Researcher: The target is Csm2, a CRISPR system Cms protein from Clostridia. Where does the 87-residue minibinder sit on it?

Target sequence: MPNVNIRALKNEILKEVKTAINPDKDKDGKVFSEVAKKTGHLLKESNVTVTQLRKVFTEVKRLSPEDENYKYKLKLLKAKMAYTSGRFPKLKDFQDIVDEALPIAEQNEKTLERFKDFFEAVVAYHKFFGGRE

Starting binder: SEEEAEAEADEYLSKEDLFNYAIQYLFFRADWRAEGNGAGGEEPTAEDATTPAQRRAFRRNLRAARRVANSDDPELRRAYEAIRRDL

Backbone model:
């Protein structure tokens, strides 16, 4: 079996993640679905565990476009990603992907909701590829 | 010293970077407390971090936390202190 080239997969994701988070540029969700699947695959091949992902996911679940402070909470998420990846270096590639998405996620309610959906989809695909606890 | 050289590099950090690093310190402290530490009012030190890289990050983050807590920008101070209370 050929081995997954993690660097190439990461580069594919980085190229399209901004589009994936923008429903006006990806109206049918094709790019969203493909990028989320690639990200879940990358995380499985990087040996990232569900427990490590959960440490970040709680911050994402708290994001709401009705919260007047949601842009501020995105700054907290950025710091949480950096802290968590310092503790678990396997998460560095995911941090880079999230950092690429964050400027789009903060633009409006539609991009914020797509960003939250992205995390949920990535967790689901991580499990699909056999990600462990 | 190595720590003095590290601290001198901090003078070029933006307010956003300082705030980010300060919040990372707070996340470290929250995890450290969740492990059963700090009940007597003590604070974590670099020795509580496991690897040399993590200890360097801890020192940077703690320096940033001190600068943000003592910043002459009142919005920055208030935002930090609010998060410090919650974490």
């Amino acid at each position: 079996m050929p081995n997954v080239n993690i660097r190439a997969l990461k580069n594919e994701i980085l190229k399209e993640v901004k589009t994936a988070i923008n429903p006006d540029k990806d109206k049918d969700g094709k790019v969203f679905s493909e990028v989320a699947k690639k990200t879940g695959h990358l995380l499985k091949e990087s040996n990232v565990t569900v427990t490590q992902l959960r440490k970040v996911f709680t911050e994402v679940k708290r994001l709401s476009p009705e919260d007047e402070n949601y842009k501020y909470k995105l700054k907290l998420l950025k710091a949480k990603m950096a802290y968590t990846s310092g503790r678990f270096p396997k998460l560095k590639d995911f941090q880079d992907i999230v950092d690429e998405a964050l400027p789009i996620a903060e633009q409006n309610e539609k991009t914020l909701e797509r960003f939250k959906d992205f995390f949920e989809a990535v967790v689901a695909y991580h499990k699909f590829f056999g990600g462990r606890e | 010293s190595e720590e003095e050289a590290e601290a001198e590099a901090d003078e070029y950090l933006s307010k956003e970077d300082l705030f980010n690093y300060a919040i990372q310190y707070l996340f470290f402290r929250a995890d450290w407390r969740a492990e059963g530490n700090g009940a007597g009012g003590e604070e974590p030190t670099a020795e509580d971090a496991t690897t040399p890289a993590q200890r360097r990050a801890f020192r940077r983050n703690l320096r940033a936390a001190r600068r943000v807590a003592n910043s002459d920008d009142p919005e920055l101070r208030r935002a930090y202190e609010a998060i410090r209370r919650d974490l």

Modeller: On a mostly helical surface, running from target Tyr72 past Leu76 and Ala79 to Tyr83 and Arg87. Binder helix 2 covers most of it, while helix 4 meets the Tyr72 end. All structures and binding effects here are computed predictions, not laboratory measurements. Each step is compared with the parent sequence, the best design so far.

Researcher: What comes of swapping binder glutamine 24 to isoleucine, glutamine 54 to phenylalanine and isoleucine 83 to valine?

Modeller: Gln24 lies against target Ala79, Ala82 and Tyr83, Gln54 hydrogen-bonds to the target's Gly86 backbone, and Ile83 touches target Tyr72 and Leu76. The swaps are predicted to impair binding severely. No reliable complex emerges, so the blame cannot be divided.

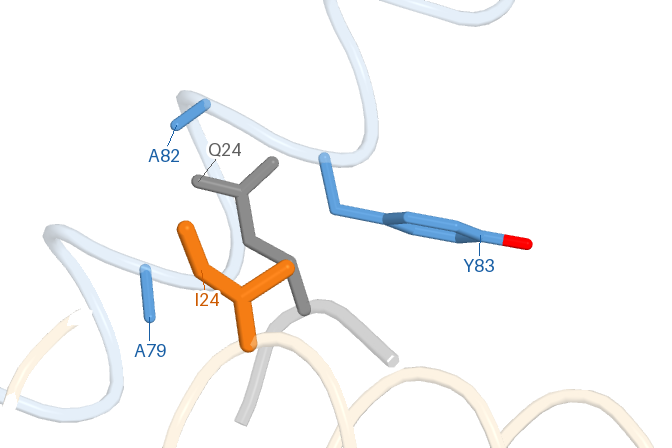
Binder glutamine 24 to isoleucine, with the old side chain gray, the new one orange, and target Ala79, Ala82 and Tyr83 blue. Throughout, dashed lines are the polar contacts of just the one model drawn; only those that persist from model to model count as bonds in the text.

Researcher: And phenylalanine 27 to leucine with phenylalanine 28 to tryptophan, in binder helix 2?

Modeller: Both rings touch target Tyr83, and Phe27 also reaches target Ala79 and Lys80. This variant is expected to be a much weaker binder. Its placement is uncertain, though disturbed aromatic packing is a plausible cause.

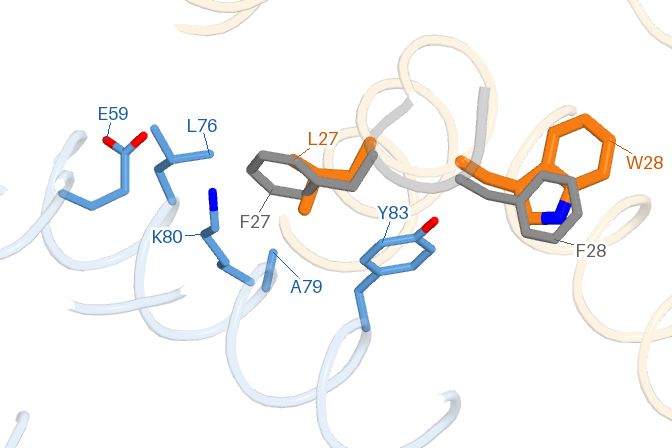
Binder phenylalanine 27 to leucine and phenylalanine 28 to tryptophan, near target Ala79, Lys80 and Tyr83.

Researcher: What about alanine 79 to methionine and alanine 82 to arginine, in binder helix 4?

Modeller: Binder Ala79 touches target Tyr72, while binder Ala82 has no steady partner. The pair is predicted to improve binding and enters the parent sequence. Both new side chains rest on Tyr72, though binder Phe19 loses that contact. Their length probably covers the ring better.

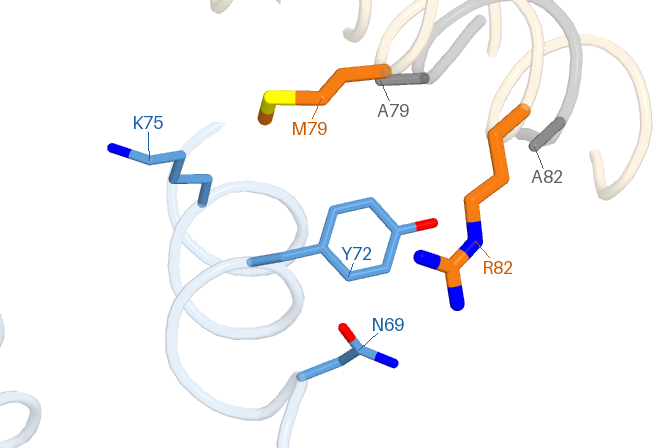
Binder alanine 79 to methionine and alanine 82 to arginine, near target Asn69, Tyr72 and Lys75.

Researcher: Suppose the binder changes asparagine 20 to tryptophan, phenylalanine 28 to leucine and arginine 82 to tryptophan.

Modeller: Those residues touch target Ala79, Tyr83 and Tyr72, respectively. A far weaker binder is expected, with no dependable pose. Two bulky tryptophans may be hard to fit.

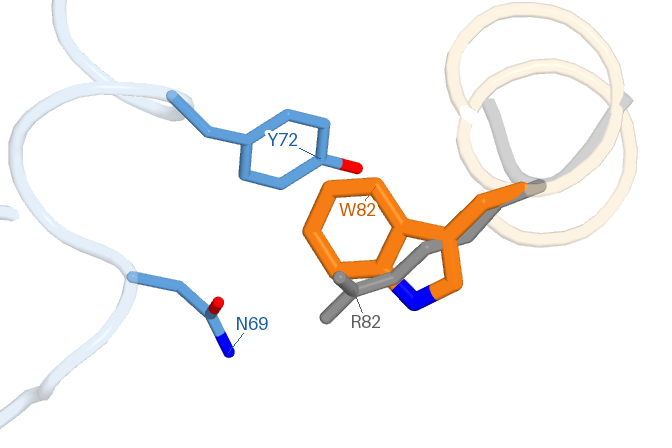
Binder arginine 82 to tryptophan, overlaid on the parent's pose beside target Asn69 and Tyr72.

Researcher: How about binder phenylalanine 19 to glutamate with aspartate 31 to tryptophan?

Modeller: Phe19 now lacks a steady contact. Asp31 packs against and hydrogen-bonds to target Tyr83, and forms a salt bridge with target Arg87. This step is predicted to impair binding greatly. The new contacts are uncertain, but tryptophan cannot supply the charge that pairs with arginine.

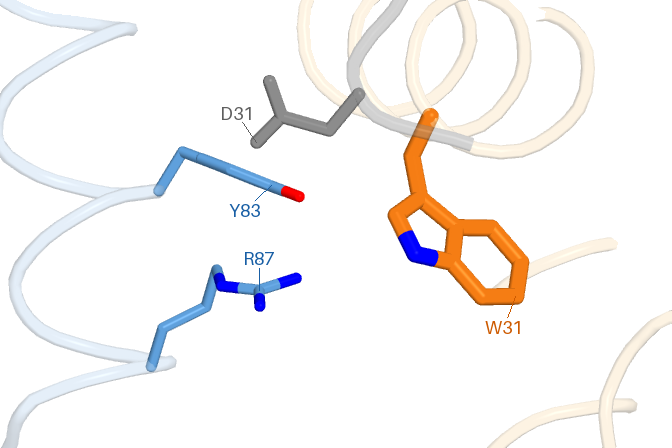
Binder aspartate 31 to tryptophan, beside target Tyr83 and Arg87.

Researcher: And glutamine 54 to aspartate alone, in binder helix 3?

Modeller: Gln54 makes the hydrogen bond to the target's Gly86 backbone. The variant is expected to be a much weaker binder. Asp54 holds no steady contact, probably because it is shorter and cannot donate a hydrogen bond as an amide does.

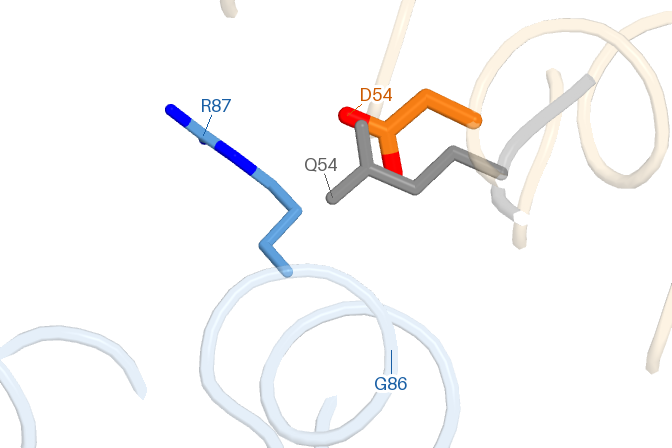
Binder glutamine 54 to aspartate, near target Gly86 and Arg87.

Researcher: What follows from binder glutamate 16 to tryptophan and isoleucine 83 to asparagine?

Modeller: Glu16 has no regular partner, and Ile83 touches target Tyr72 and Leu76. Predicted binding is about unchanged, so the parent sequence stays. Trp16 meets target Lys75, and Asn83 hydrogen-bonds to Tyr72. Binder Phe19 gains Tyr72 and Leu76, and binder Gln24 bonds to the target's Tyr83 backbone. These gains may merely offset the lost isoleucine packing.

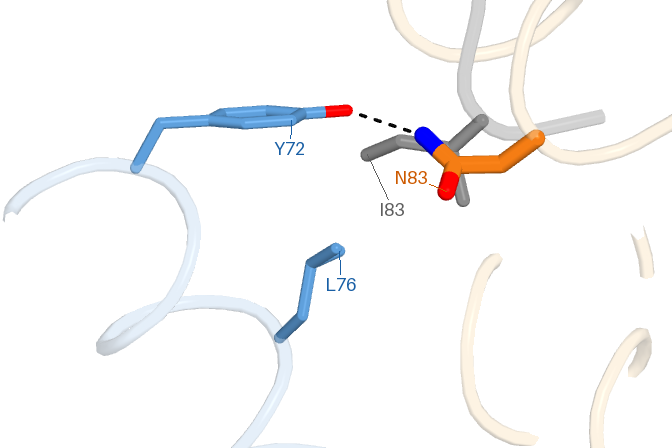
Binder isoleucine 83 to asparagine, beside target Tyr72 and Leu76.

Researcher: What about binder glutamate 11 to alanine, methionine 79 to leucine and isoleucine 83 to valine?

Modeller: Glu11, in helix 1, makes no steady contact. Met79 and Ile83 touch target Tyr72, and Ile83 also meets target Leu76. This is expected to be a stronger binder, and all three swaps carry forward. The new residues keep the same partners, so their contacts don't explain the gain.

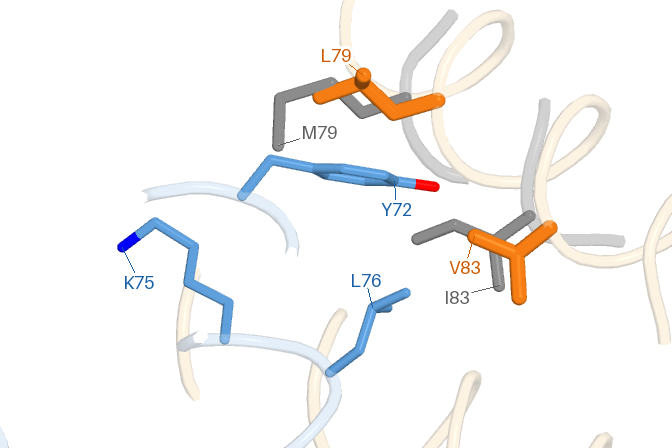
Binder isoleucine 83 to valine and methionine 79 to leucine, near target Tyr72, Lys75 and Leu76.

Researcher: And binder glutamate 16 to tyrosine, phenylalanine 27 to leucine and arginine 82 to serine?

Modeller: In this parent, Glu16 forms a salt bridge with target Lys75. Phe27 covers target Ala79, Lys80 and Tyr83, and Arg82 lies on target Tyr72. The combination is predicted to impair binding sharply. No trustworthy arrangement results, perhaps because three attachment points change at once.

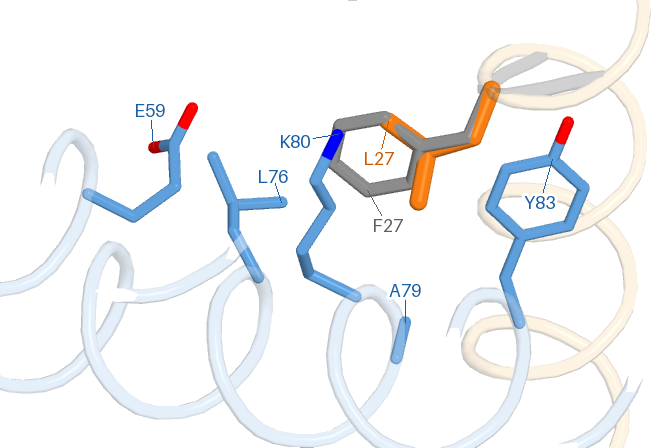
Binder phenylalanine 27 to leucine, overlaid on the parent's pose near target Ala79, Lys80 and Tyr83.

Researcher: How does the binder fare with phenylalanine 27 to isoleucine, leucine 79 to phenylalanine and arginine 82 to phenylalanine?

Modeller: Phe27 occupies that same patch, while Leu79 and Arg82 share target Tyr72. A much weaker binder is expected, and its position is unresolved. Every replacement is hydrophobic, which suggests that greasiness alone is not enough.

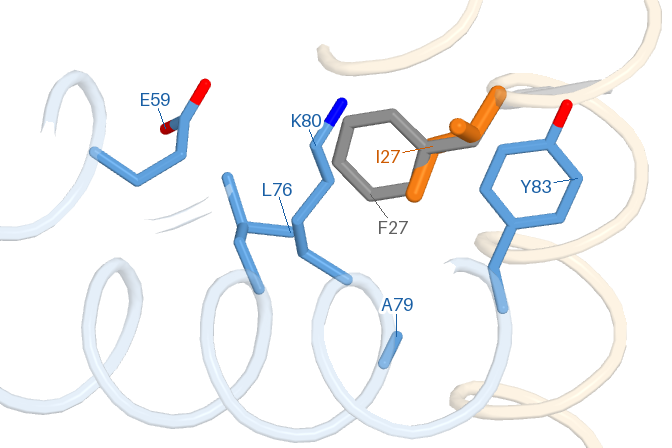
Binder phenylalanine 27 to isoleucine, overlaid on the parent's pose near target Ala79, Lys80 and Tyr83.

Researcher: What of binder aspartate 31 to glutamate, leucine 79 to lysine and arginine 82 to tryptophan?

Modeller: Asp31 links target Tyr83 and Arg87, and the other two touch target Tyr72. These swaps are predicted to impair binding heavily, leaving no credible pose. Glutamate keeps the charge but adds length, which might misplace it, although either other swap could be responsible.

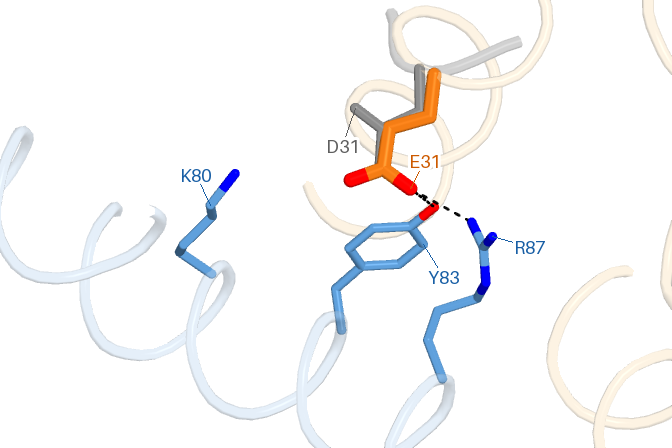
Binder aspartate 31 to glutamate, near target Lys80, Tyr83 and Arg87.

Researcher: And binder valine 83 to alanine alone?

Modeller: Val83 touches target Tyr72 and Leu76. The swap is predicted to improve binding and joins the parent sequence. Ala83 gives up Leu76 but still meets Tyr72, now also hydrogen-bonding to it through its own backbone. Binder Arg82 gains packing and a hydrogen bond with target Asn69, and binder Phe19 reaches target Lys75. The smaller side chain probably lets helix 4 settle closer.

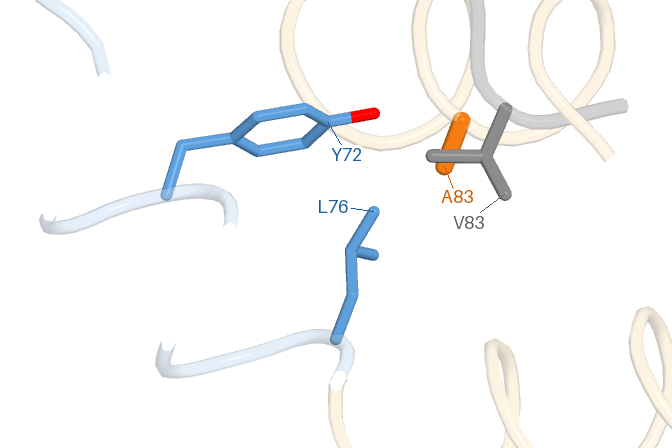
Binder valine 83 to alanine, beside target Tyr72 and Leu76.

Researcher: Suppose the binder changes phenylalanine 28 to tryptophan, arginine 82 to leucine and alanine 83 to tyrosine.

Modeller: Phe28 touches target Tyr83, Arg82 holds target Asn69 and Tyr72, and Ala83 also engages Tyr72. The result is expected to be a far weaker binder. Trp28 keeps its partner, but Leu82 loses both, and the binder's new tyrosine meets target Leu76 instead of Tyr72. That points to disruption along helix 4.

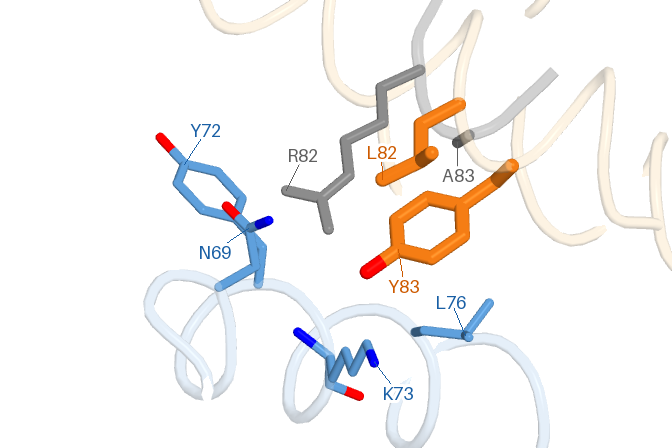
Binder alanine 83 to tyrosine and arginine 82 to leucine, near target Asn69, Tyr72 and Leu76.

Researcher: What about binder asparagine 20 to threonine, glutamine 24 to isoleucine and glutamine 54 to aspartate?

Modeller: Asn20 touches target Ala79, Gln24 spans target Ala79, Ala82 and Tyr83, and Gln54 now only grazes target Gly86 and Arg87. This step is predicted to impair binding greatly. Thr20 keeps its contact, Ile24 loses target Ala82, and Asp54 has no steady partner. Aspartate is a suspect, given its earlier effect alone.

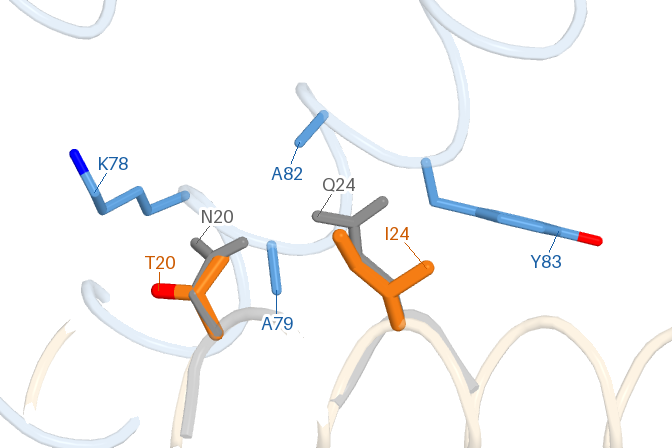
Binder glutamine 24 to isoleucine and asparagine 20 to threonine, near target Ala79, Ala82 and Tyr83.

Researcher: And binder glutamine 24 to serine with arginine 82 to alanine?

Modeller: Gln24 spans those same three residues, and Arg82 holds target Asn69 and Tyr72. A much weaker binder is expected. There is no reliable pose to inspect, but both replacements may be too short to reach their partners.

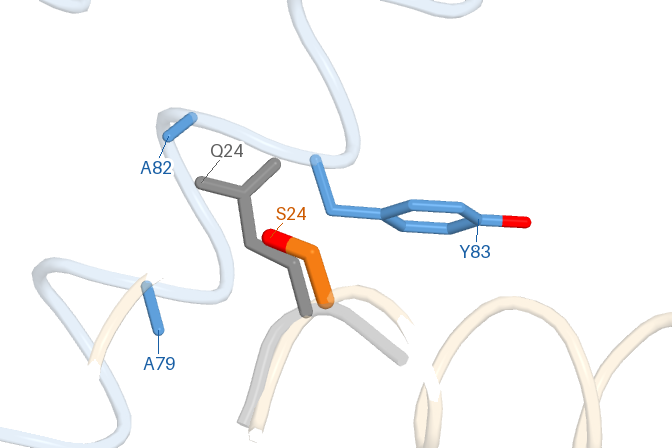
Binder glutamine 24 to serine, beside target Ala79, Ala82 and Tyr83.

Researcher: How about binder glutamine 24 to isoleucine, leucine 79 to tyrosine and arginine 82 to tryptophan?

Modeller: Gln24 and Arg82 start as just described, with Leu79 on target Tyr72. The set is predicted to impair binding severely. Ile24 keeps its partners and Tyr79 adds a backbone hydrogen bond to Tyr72, but Trp82 only brushes target Asn69 and Tyr72. Binder Asn20 loses target Ala79, while binder Ala83 loses its packing and Asp86 its hydrogen bond with Tyr72. The larger rings may unseat helix 4.

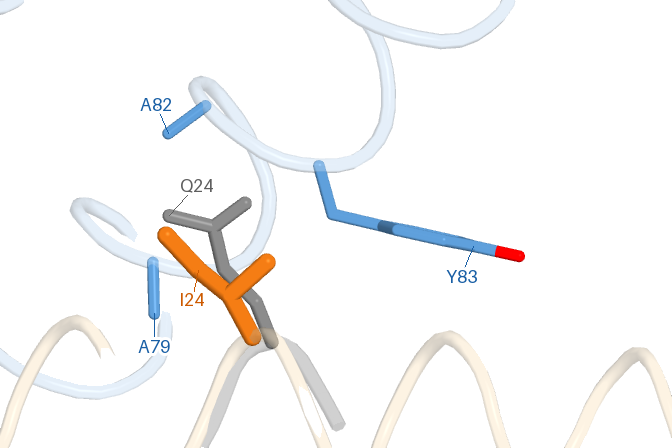
Binder glutamine 24 to isoleucine, beside target Ala79, Ala82 and Tyr83.

Researcher: And binder glutamine 24 to glutamate, phenylalanine 27 to aspartate and alanine 83 to isoleucine?

Modeller: Gln24 has its usual partners, Phe27 touches target Glu59, Ala79, Lys80 and Tyr83, and Ala83 meets target Tyr72. This is expected to be a far weaker binder, with no convincing placement. Burying acids on a largely nonpolar patch near Glu59 is probably costly.

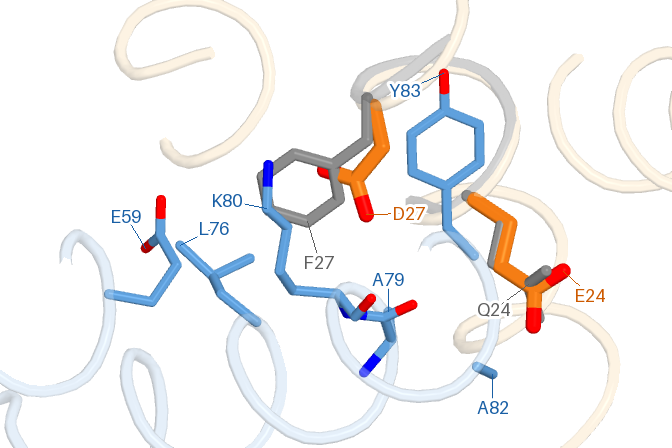
Binder phenylalanine 27 to aspartate and glutamine 24 to glutamate, overlaid on the parent's pose near target Glu59, Ala79 and Tyr83.

Researcher: Which design ranks highest overall?

Modeller: The parent sequence from the valine 83 to alanine step: SEEEAEAEADAYLSKEDLFNYAIQYLFFRADWRAEGNGAGGEEPTAEDATTPAQRRAFRRNLRAARRVANSDDPELRRLYERARRDL

Relative to the start, it carries glutamate 11 to alanine, alanine 79 to leucine, alanine 82 to arginine and isoleucine 83 to alanine. It is expected to be a much stronger binder, and its interface is predicted with confidence.

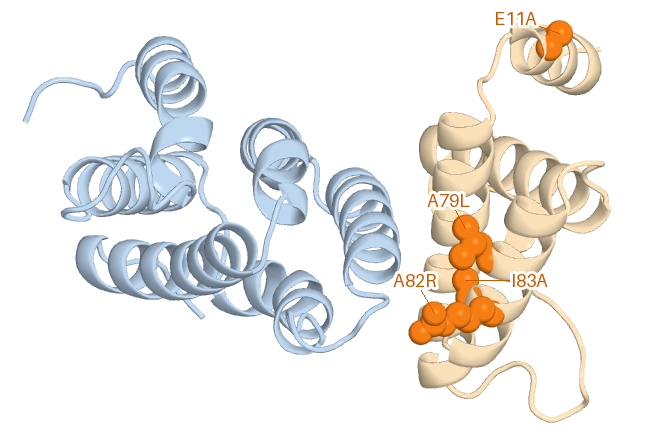
The whole complex, with the target pale blue, the binder pale orange and side chains that differ from the start as orange spheres.

Researcher: So what does this target want from a binder?

Modeller: On binder helix 2, the predictions favor keeping Asn20, Ile23 and Gln24 over target Ala79, aromatic rings at 27 and 28 against target Tyr83, and a short acid at 31 pairing with target Arg87. That evidence comes from contacts and combined swaps, so individual requirements remain uncertain.

On binder helix 4, they favor surrounding target Tyr72 with an aliphatic residue at 79, an arginine at 82 that also reaches target Asn69, a small alanine at 83 and a hydrogen-bonding Asp86. Of these, only the alanine's benefit is isolated.

They disfavor aspartate at binder position 54 and, less certainly, replacing binder Gln24, Phe27 or Arg82, or crowding helix 4 with large aromatic rings.